A loop tryptophan, flanked by a phenylalanine from a nearby strand, is the most distinctive residue of this site on the bacterial glycine cleavage system H protein. The binder was a nanobody, and each trial mutated the parent sequence, meaning the best design up to that point. All structures and binding outcomes here were computed, and none was measured in an experiment.

Target sequence: MKFTKDHEWVEITGNEAFVGITAYAAEALGDVVFVEIPDVGKTLKKGDSFAVVESVKAASDVYAPVSGEVIEANTDLSGAPETINAVPEAGGWIAKIKLSDVSELDALMDRAAYEDYLSTL

Starting nanobody: EVQLVESGGGLVQPGGSLTLSCAASGFTSTPDEMAWYRQAPGKKRELVAYIYSDGGTYYMKSVKGRFTISRDNAKNSVYLQMNSLRAEDTAVYYCAAILGPPSPPYWGQGTLVTVSS

A model of the two together, with the target as the first chain:
């Protein structure tokens, strides 16, 4: 699993990846009440806002950690947005993307680097 | 068959300590992530702590510094050392094995922790 400084995670399977927010981000947001899910077929560039996670406290943009095409969106989040709080790094995935530039993964943090980054916050 | 069996729950006084254990069996390989969750009466199940196969950890803010998660990969076991216990820590504690998206977690049956005078 790879991570961004904006608290997104990427789980790679071949040339595809699941994307979501970390347990840290889910806790910082509090109770999630709404998720704006991306349309299937949307082309993303690294850094694009592609989803929004809204809690009782705040709304946060979710940024594309890598470039690619949205091939699946987690529509269960529309009816059960609290899944992000319950299982942020598993069932709480937001989108599955087909990677257009796998070299972008090299710039992402591994778990040890992400934990070190969290310690500075 | 995959099984997760929690143990070590019980009644403890505020300020006390308790160690929970979870034995996992039936996996063909070590799960990448294991976790403790808890559910207080009338509340949703909430994450307490994660531990990853490389030893990395994450704690919810309310338990950080008081609870310690650890794992023994050779035994496929995960532990939760709970110190400085408070009444609000009273809950059923669940062990979880997490294989990653889109797979749902495997859950244990739970072990009750009661913090009361």
């Amino acid at each position: 699993m790879k991570f961004t400084k904006d608290h997104e995670w990427v789980e790679i399977t071949g040339n595809e990846a699941f994307v979501g927010i970390t347990a840290y981000a889910a806790e910082a947001l509090g109770d999630v009440v709404f998720v704006e899910i991306p349309d299937v077929g949307k082309t993303l560039k690294k850094g694009d806002s592609f989803a929004v996670v809204e809690s009782v406290k705040a709304a946060s943009d979710v940024y594309a950690p890598v470039s690619g095409e949205v091939i699946e969106a987690n529509t269960d989040l529309s009816g059960a947005p609290e899944t992000i709080n319950a299982v942020p790094e598993a069932g709480g995935w937001i989108a599955k993307i087909k990677l257009s530039d796998v070299s972008e993964l090299d710039a992402l943090m591994d778990r040890a680097a992400y934990e070190d980054y969290l310690s500075t916050l | 068959e995959v099984q997760l069996v929690e143990s070590g729950g019980g009644l403890v006084q505020p300020g006390g300590s308790l160690t929970l254990s979870c034995a996992a069996s039936g996996f063909t390989s070590t799960p990448d992530e294991m976790a403790w969750y808890r559910q207080a009466p009338g509340k949703k199940r909430e994450l307490v702590a994660y531990i990853y196969s490389d030893g990395g950890t994450y704690y919810m803010k309310s338990v950080k510094g008081r609870f310690t998660i650890s794992r023994d990969n050779a035994k496929n076991s995960v532990y939760l050392q709970m110190n400085s216990l408070r009444a609000e820590d009273t809950a059923v504690y669940y062990c979880a094995a997490i294989l990653g998206p889109p797979s749902p977690p495997y859950w244990g049956q739970g072990t009750l922790v009661t913090v009361s005078s």

Numbering runs sequentially along each chain and follows no antibody scheme. The starting nanobody could not be placed reliably on the target.

## Trial 1: Y52R/Y58N

With Y52R/Y58N, the nanobody was predicted to bind worse. Two CDR2 tyrosines gave way to a flexible cation and a small amide, removing both rings at once. Neither parent nor variant had a trustworthy pose, so contacts could not explain the loss, and both mutations were dropped.

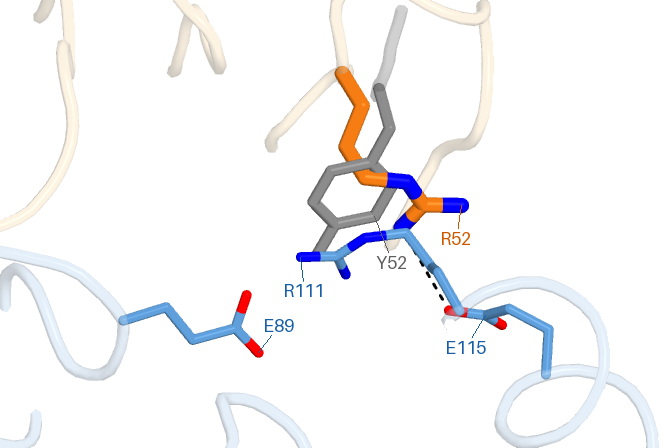
Y52R is shown with the old side chain in gray, the new one in orange, and target Glu89, Arg111 and Glu115 in blue. These views use one predicted model apiece and draw its polar contacts as dashes; the text goes by what most predictions agree on, which may be fewer bonds.

## Trial 2: P101R/P105A

The modelled interaction got weaker with P101R/P105A. Proline restricts the backbone, so replacing two of them may have loosened CDR3, although there was no dependable complex in which to check that. The starting design remained the parent sequence.

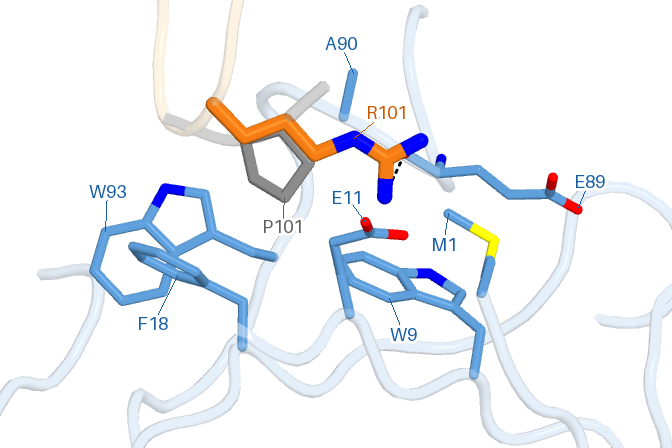
P101R is shown near target residues including Trp9, Glu11, Phe18 and Trp93.

## Trial 3: P105T

P105T also weakened the modelled interaction and was discarded. This time a single CDR3 proline became a small polar residue, so the cost belonged to position 105. The placement stayed uncertain, leaving the structural cause unknown.

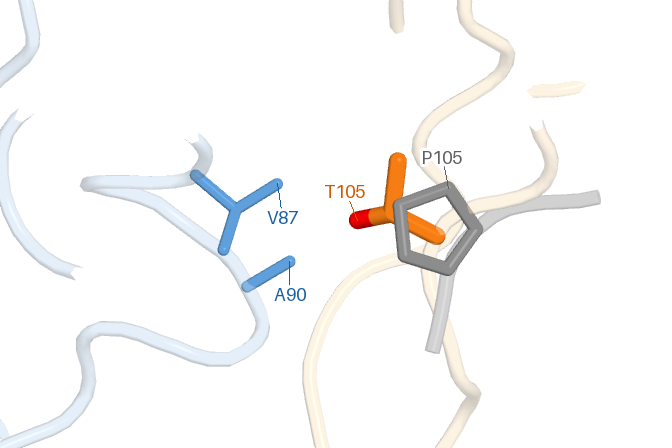
P105T appears alongside target Val87 and Ala90.

## Trial 4: Y58G

The Y58G variant was predicted to bind worse and was not kept. Glycine removed the whole aromatic side chain from this CDR2 position and gave the backbone more freedom. Either could have mattered, but no reliable pose was available to tell them apart.

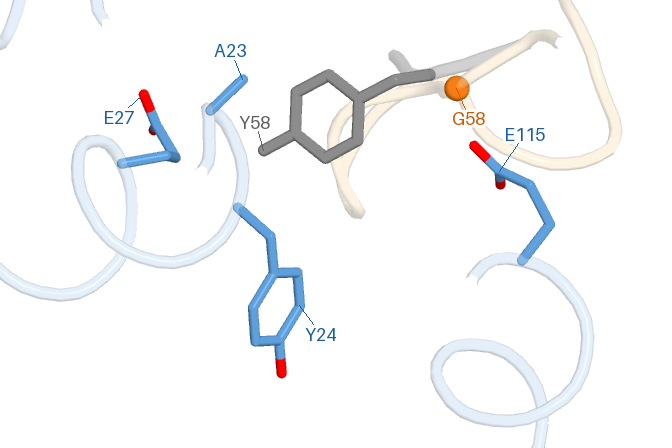
Y58G is drawn with target Ala23, Tyr24, Glu27 and Glu115.

## Trial 5: Y58L/S103I

Y58L/S103I made the modelled interaction weaker. It put aliphatic side chains into CDR2 and CDR3, each at the expense of a hydroxyl-bearing residue. The nanobody still found no definite position on the target, and the parent sequence stayed as it was.

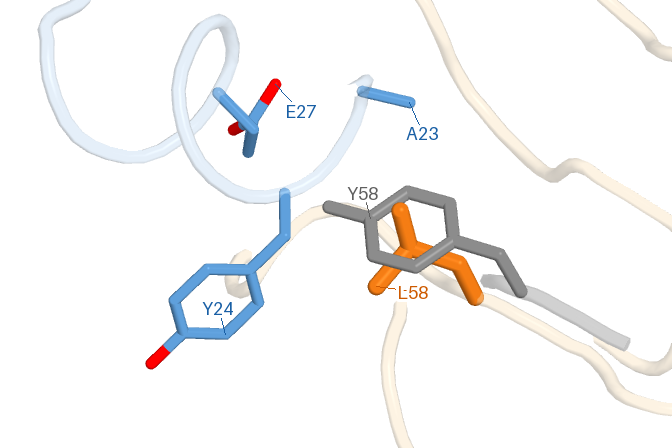
Y58L is shown with target Ala23, Tyr24 and Glu27.

## Trial 6: G56F

Predicted binding was worse with G56F, which was set aside. A bulky ring replaced a CDR2 glycine, a residue that often permits turns other amino acids make poorly. Without a credible pose, however, there were no contacts to interpret.

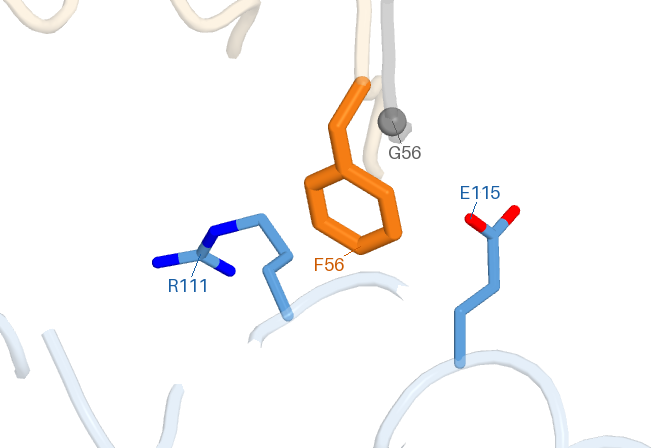
G56F appears near target Arg111 and Glu115.

## Trial 7: P102Y

P102Y made the modelled interaction far stronger, and this variant became the parent sequence. The nanobody now had a well-defined pose, in which Tyr102 of CDR3 lay against target Phe18, Glu72 and Trp93 and hydrogen-bonded to Glu72.

Tyrosine plausibly suited this spot because its ring could cover aromatic surface while its hydroxyl reached an acid at the edge. The change could also have reshaped CDR3, and the lack of a reliable earlier pose left that open.

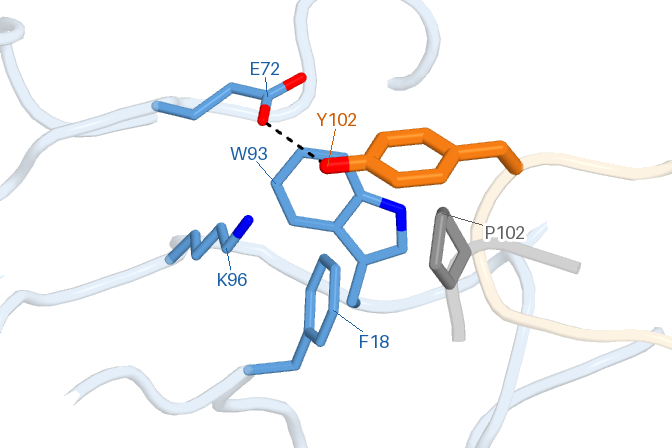
P102Y is shown with target Phe18, Glu72, Trp93 and Lys96.

## Trial 8: Y50Q

The modelled interface deteriorated with Y50Q. In the parent sequence, Tyr50 of CDR2 rested against target Pro88, whereas glutamine only grazed target Ala23. Aromatic rings pack well on proline, and a narrow, polar amide probably covered this nonpolar surface less well. Tyr50 was retained.

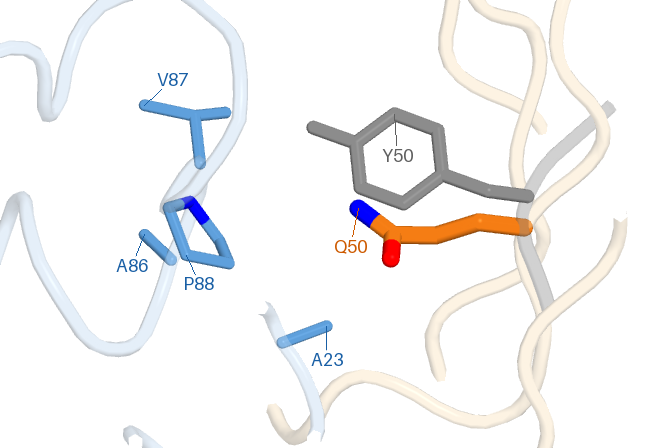
Y50Q is drawn beside target Ala23, Ala86, Val87 and Pro88.

## Trial 9: Y50L/G100S

Y50L/G100S was predicted to bind far worse and was rejected. Beforehand, binder Tyr50 had packed against target Pro88, and Gly100 in CDR3 had lightly brushed target Ala90 and Gly91. Afterwards, the complex had no dependable arrangement. Leucine may have been a poor substitute for a flat ring, or serine may have crowded a close approach to the target loop, but the pair did not separate these effects.

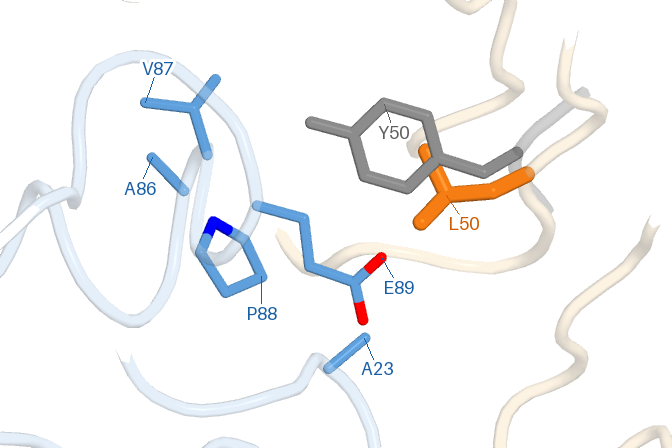
Y50L is shown with target Ala23 and the stretch from Ala86 to Glu89.

## Trial 10: Y52L

With Y52L alone, the modelled interaction got much weaker. Tyr52 in CDR2 had hydrogen-bonded to target Glu89 and packed against both Glu89 and Arg111, and the leucine variant lost its defined pose. Leucine offered neither a hydroxyl for the acid nor an aromatic face for the arginine, which probably made it a poor match for this charged patch. Tyr52 stayed.

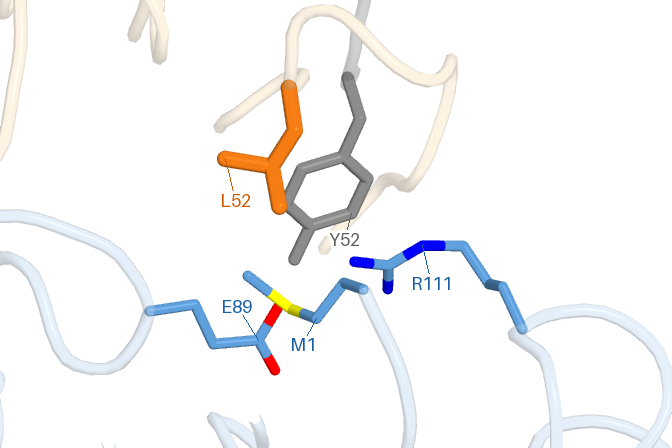
Y52L appears with target Met1, Glu89 and Arg111.

## Trial 11: P101V

P101V improved the modelled interface and joined P102Y in the parent sequence. Pro101 in CDR3 had contacted target Phe18 and Trp93, with a backbone hydrogen bond to Trp93. Valine kept both packing partners and added target Ala90, although that hydrogen bond was no longer seen. Its branched side chain seems to have fitted the hydrophobic patch well enough to outweigh the loss.

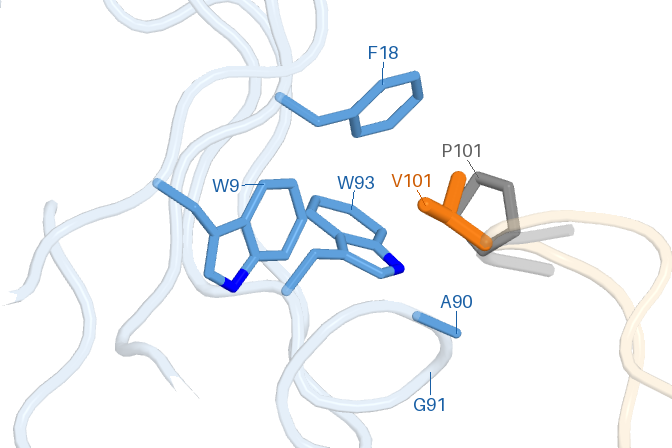
P101V is shown among target Trp9, Phe18, Ala90, Gly91 and Trp93.

## Trial 12: T57S

The nanobody was predicted to bind worse after T57S, so the parent sequence was unchanged. Thr57 in CDR2 had made only glancing contact with target Arg111 and Glu115, while Ser57 formed a backbone hydrogen bond to Glu115. The contacts did not explain this result, a reminder that an extra hydrogen bond need not mean a better design.

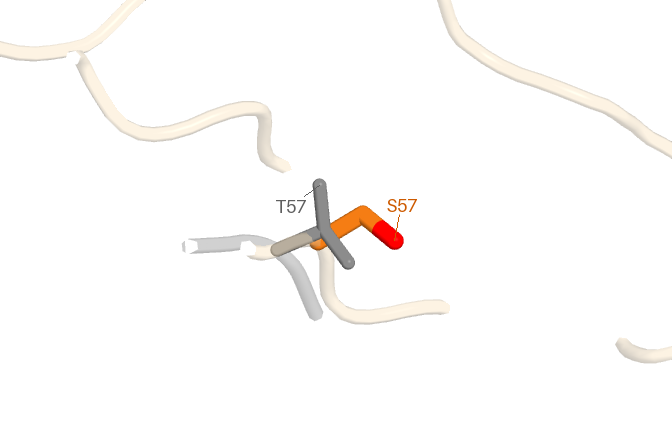
T57S is shown with no target residue near enough to be drawn.

## Trial 13: D54Q/G100M

The modelled interface deteriorated sharply with D54Q/G100M, and neither mutation was kept. Asp54 in CDR2 had just reached target Arg111, and Gly100 in CDR3 had skimmed target Ala90, yet the variant could no longer be placed with confidence. Removing a negative charge near arginine may have cost some attraction, and methionine may have been too large for the glycine's position. Gly100 had now been replaced in two poorly performing pairs, though never by itself.

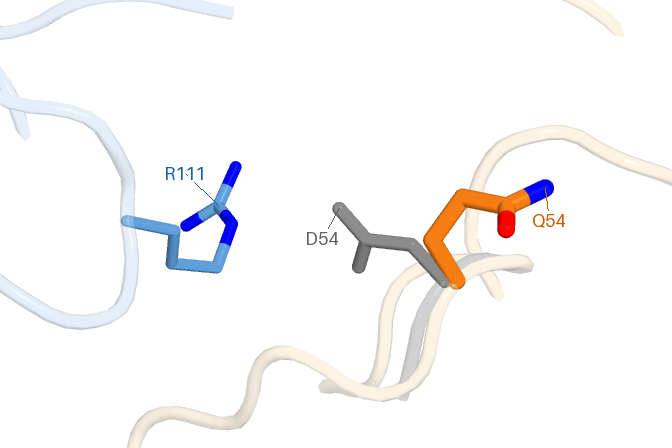
D54Q is shown with target Arg111, with the variant laid onto the earlier design's pose.

## Trial 14: Y58R/Y102D

Y58R/Y102D greatly weakened the modelled interaction and was dropped. Binder Tyr58 had packed against Ala23 and Tyr24 on a target helix and hydrogen-bonded to Glu27. Binder Tyr102 had covered target Phe18 and Trp93 and bonded to Glu72. With both rings gone, no reliable pose remained. Aspartate could also have been repelled by Glu72, but the damage could not be assigned to one mutation.

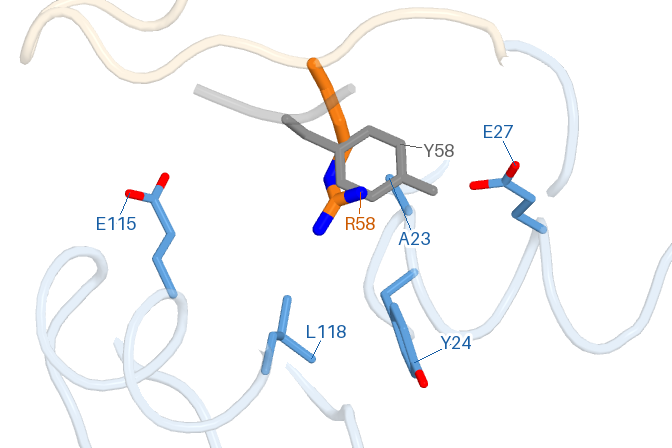
Y58R is drawn with target Ala23, Tyr24, Glu27, Glu115 and Leu118.

## Trial 15: Y58F/P105S

The Y58F/P105S variant was predicted to bind much worse, and its placement became uncertain. Phenylalanine preserved the ring that had met target Ala23 and Tyr24 but lacked the hydroxyl for bonding to Glu27. Serine replaced a CDR3 proline that had leaned on target Val87. Either loss could have mattered, since single mutations at both positions had already fared poorly. Both original residues were retained.

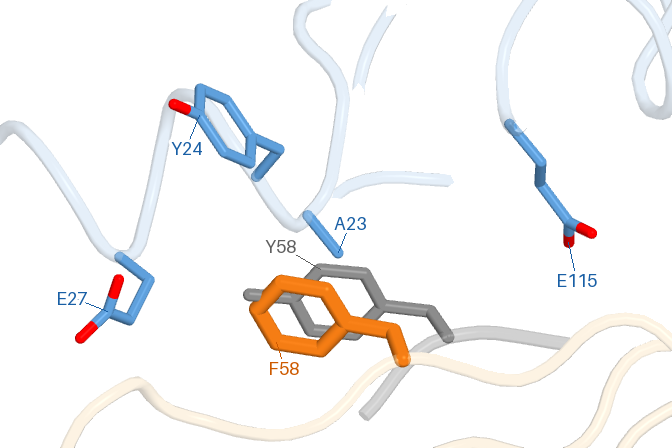
Y58F appears beside target Ala23, Tyr24, Glu27 and Glu115.

## Trial 16: Y52E

Y52E weakened the modelled interaction and was not carried forward. Glutamate still packed against target Arg111 and gained a salt bridge to it, but the tyrosine's hydrogen bond to target Glu89 was replaced by a close approach of two negative charges. Framework Tyr37 of the binder also lost its packing on target Ala86. With an acid and a base so near each other on the target, attracting one apparently meant repelling the other.

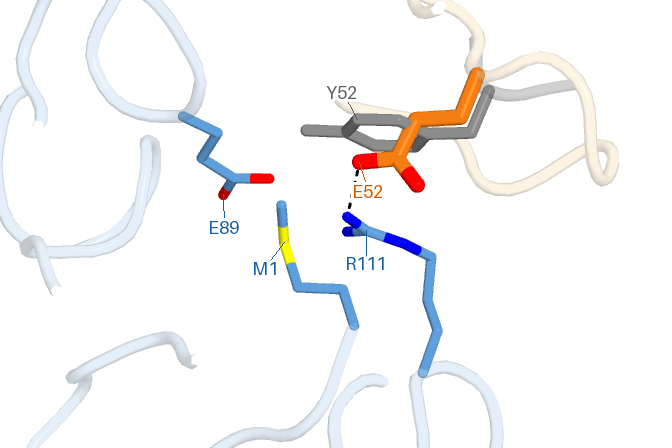
Y52E is shown with target Met1, Glu89 and Arg111.

## Trial 17: E33M/Y50F

The modelled interface improved greatly with E33M/Y50F, and both mutations entered the parent sequence. Glu33 in CDR1 had sat close to the like-charged target Glu89, whereas methionine packed against that residue. Binder Tyr50 had contacted target Ala23 and Pro88 and hydrogen-bonded to the backbone of Ala86, while Phe50 packed against Ala23 and Glu89. Elsewhere, binder Tyr52 gained a hydrogen bond to the Glu89 backbone, and binder Tyr58 lost its packing on target Tyr24.

Relief of charge repulsion was a plausible reason for the gain, as was nonpolar contact along the carbon chain of Glu89. Neither mutation was tested alone, so the credit belonged to the pair.

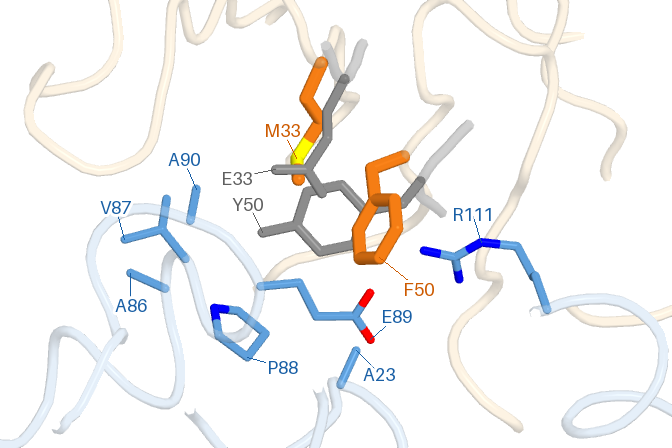
Y50F and E33M are drawn with target residues including Ala23, Ala86, Pro88 and Glu89.

## Trial 18: Y52Q/V101Y

Y52Q/V101Y left predicted binding about the same, and the parent sequence was kept. Binder Gln52 hydrogen-bonded to target Arg111 but gave up the tyrosine's packing on Met1 and Arg111 and its bonds to Glu89. Binder Tyr101 retained valine's contacts with target Phe18, Ala90 and Trp93, extended to Trp9 and Glu11, and made a backbone hydrogen bond to Trp93. A salt bridge also appeared between binder Lys64 and target Glu115. These gains may have offset the losses at position 52, although two nearly neutral mutations would have looked the same.

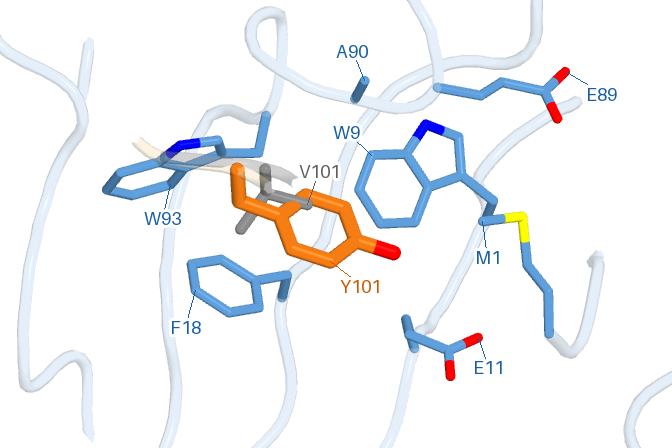
V101Y is shown among target residues including Trp9, Glu11, Phe18, Ala90 and Trp93.

## Trial 19: T57S/Y102P

With T57S/Y102P, the nanobody was predicted to bind better, and both mutations were kept. Binder Ser57 only brushed target Glu115, where threonine had also grazed Arg111. The restored Pro102 packed against target Phe18 but lacked the tyrosine's contacts with Glu72 and Trp93.

Other contacts shifted too. Binder Asp54 gained a salt bridge to target Arg111, and binder Tyr58 regained target Tyr24. On the other hand, binder Asp32 came close to the like-charged target Glu11, binder Leu47 lost its packing on target Pro88, and binder Tyr52 lost its bond to the Glu89 backbone.

The local contacts did not account for the improvement, particularly as T57S alone had been unfavorable and P102Y had earlier helped greatly. One reading is that the intervening mutations had made Tyr102 dispensable, and that this pair let CDR2 settle differently. The value of a mutation evidently depended on the sequence around it.

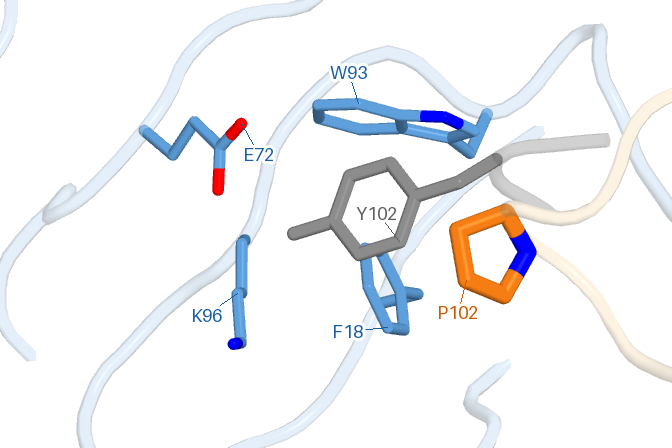
Y102P appears with target Phe18, Glu72, Trp93 and Lys96.

## The resulting design

The best design came from trial 19 and carried E33M/Y50F/T57S/P101V relative to the start, with position 102 back at proline. It was predicted to bind far better than the starting nanobody, and its interface was modelled with confidence.

Final sequence: EVQLVESGGGLVQPGGSLTLSCAASGFTSTPDMMAWYRQAPGKKRELVAFIYSDGGSYYMKSVKGRFTISRDNAKNSVYLQMNSLRAEDTAVYYCAAILGVPSPPYWGQGTLVTVSS

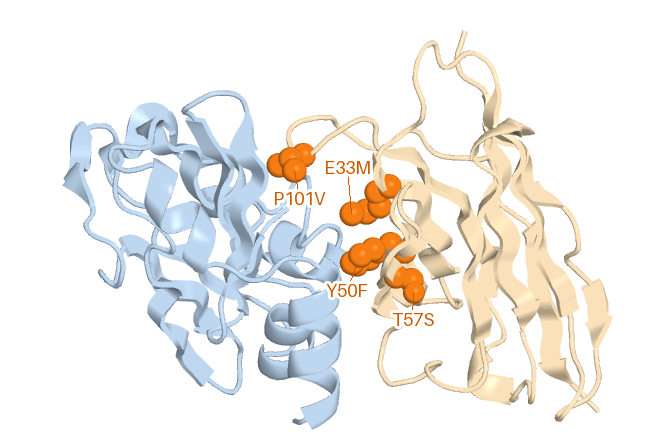
The whole final complex is shown with the target in pale blue, the binder in pale orange, and side chains that differ from the start as orange spheres.

## What this target wants from a binder

The predictions favored hydrophobic CDR3 contact with the patch around target Phe18, Ala90 and Trp93. Binder Val101 was central, also reaching target Trp9 and Glu11 and bonding backbone to backbone with Gly91, while binder Ile98 and Pro102 packed alongside. Position 102 accommodated tyrosine or proline, depending on the background.

Around target Glu89, the preference was for uncharged side chains: methionine at 33 together with phenylalanine at 50, and tyrosine at 52 to span Glu89 and Arg111. Binder Asp54 supplied the charge partner for Arg111. On the target helix, tyrosine at 58 provided a ring for Ala23 and Tyr24 and a hydroxyl for Glu27. The binder framework contributed too, with Met60 and Lys61 at target Glu27 and Tyr37 at target Ala86.

The predictions argued against placing acids near target Glu89, stripping the ring from positions 50 or 58, or putting leucine at 52. They also favored keeping binder Pro105 and Gly100, although the evidence for the glycine came only from paired mutations.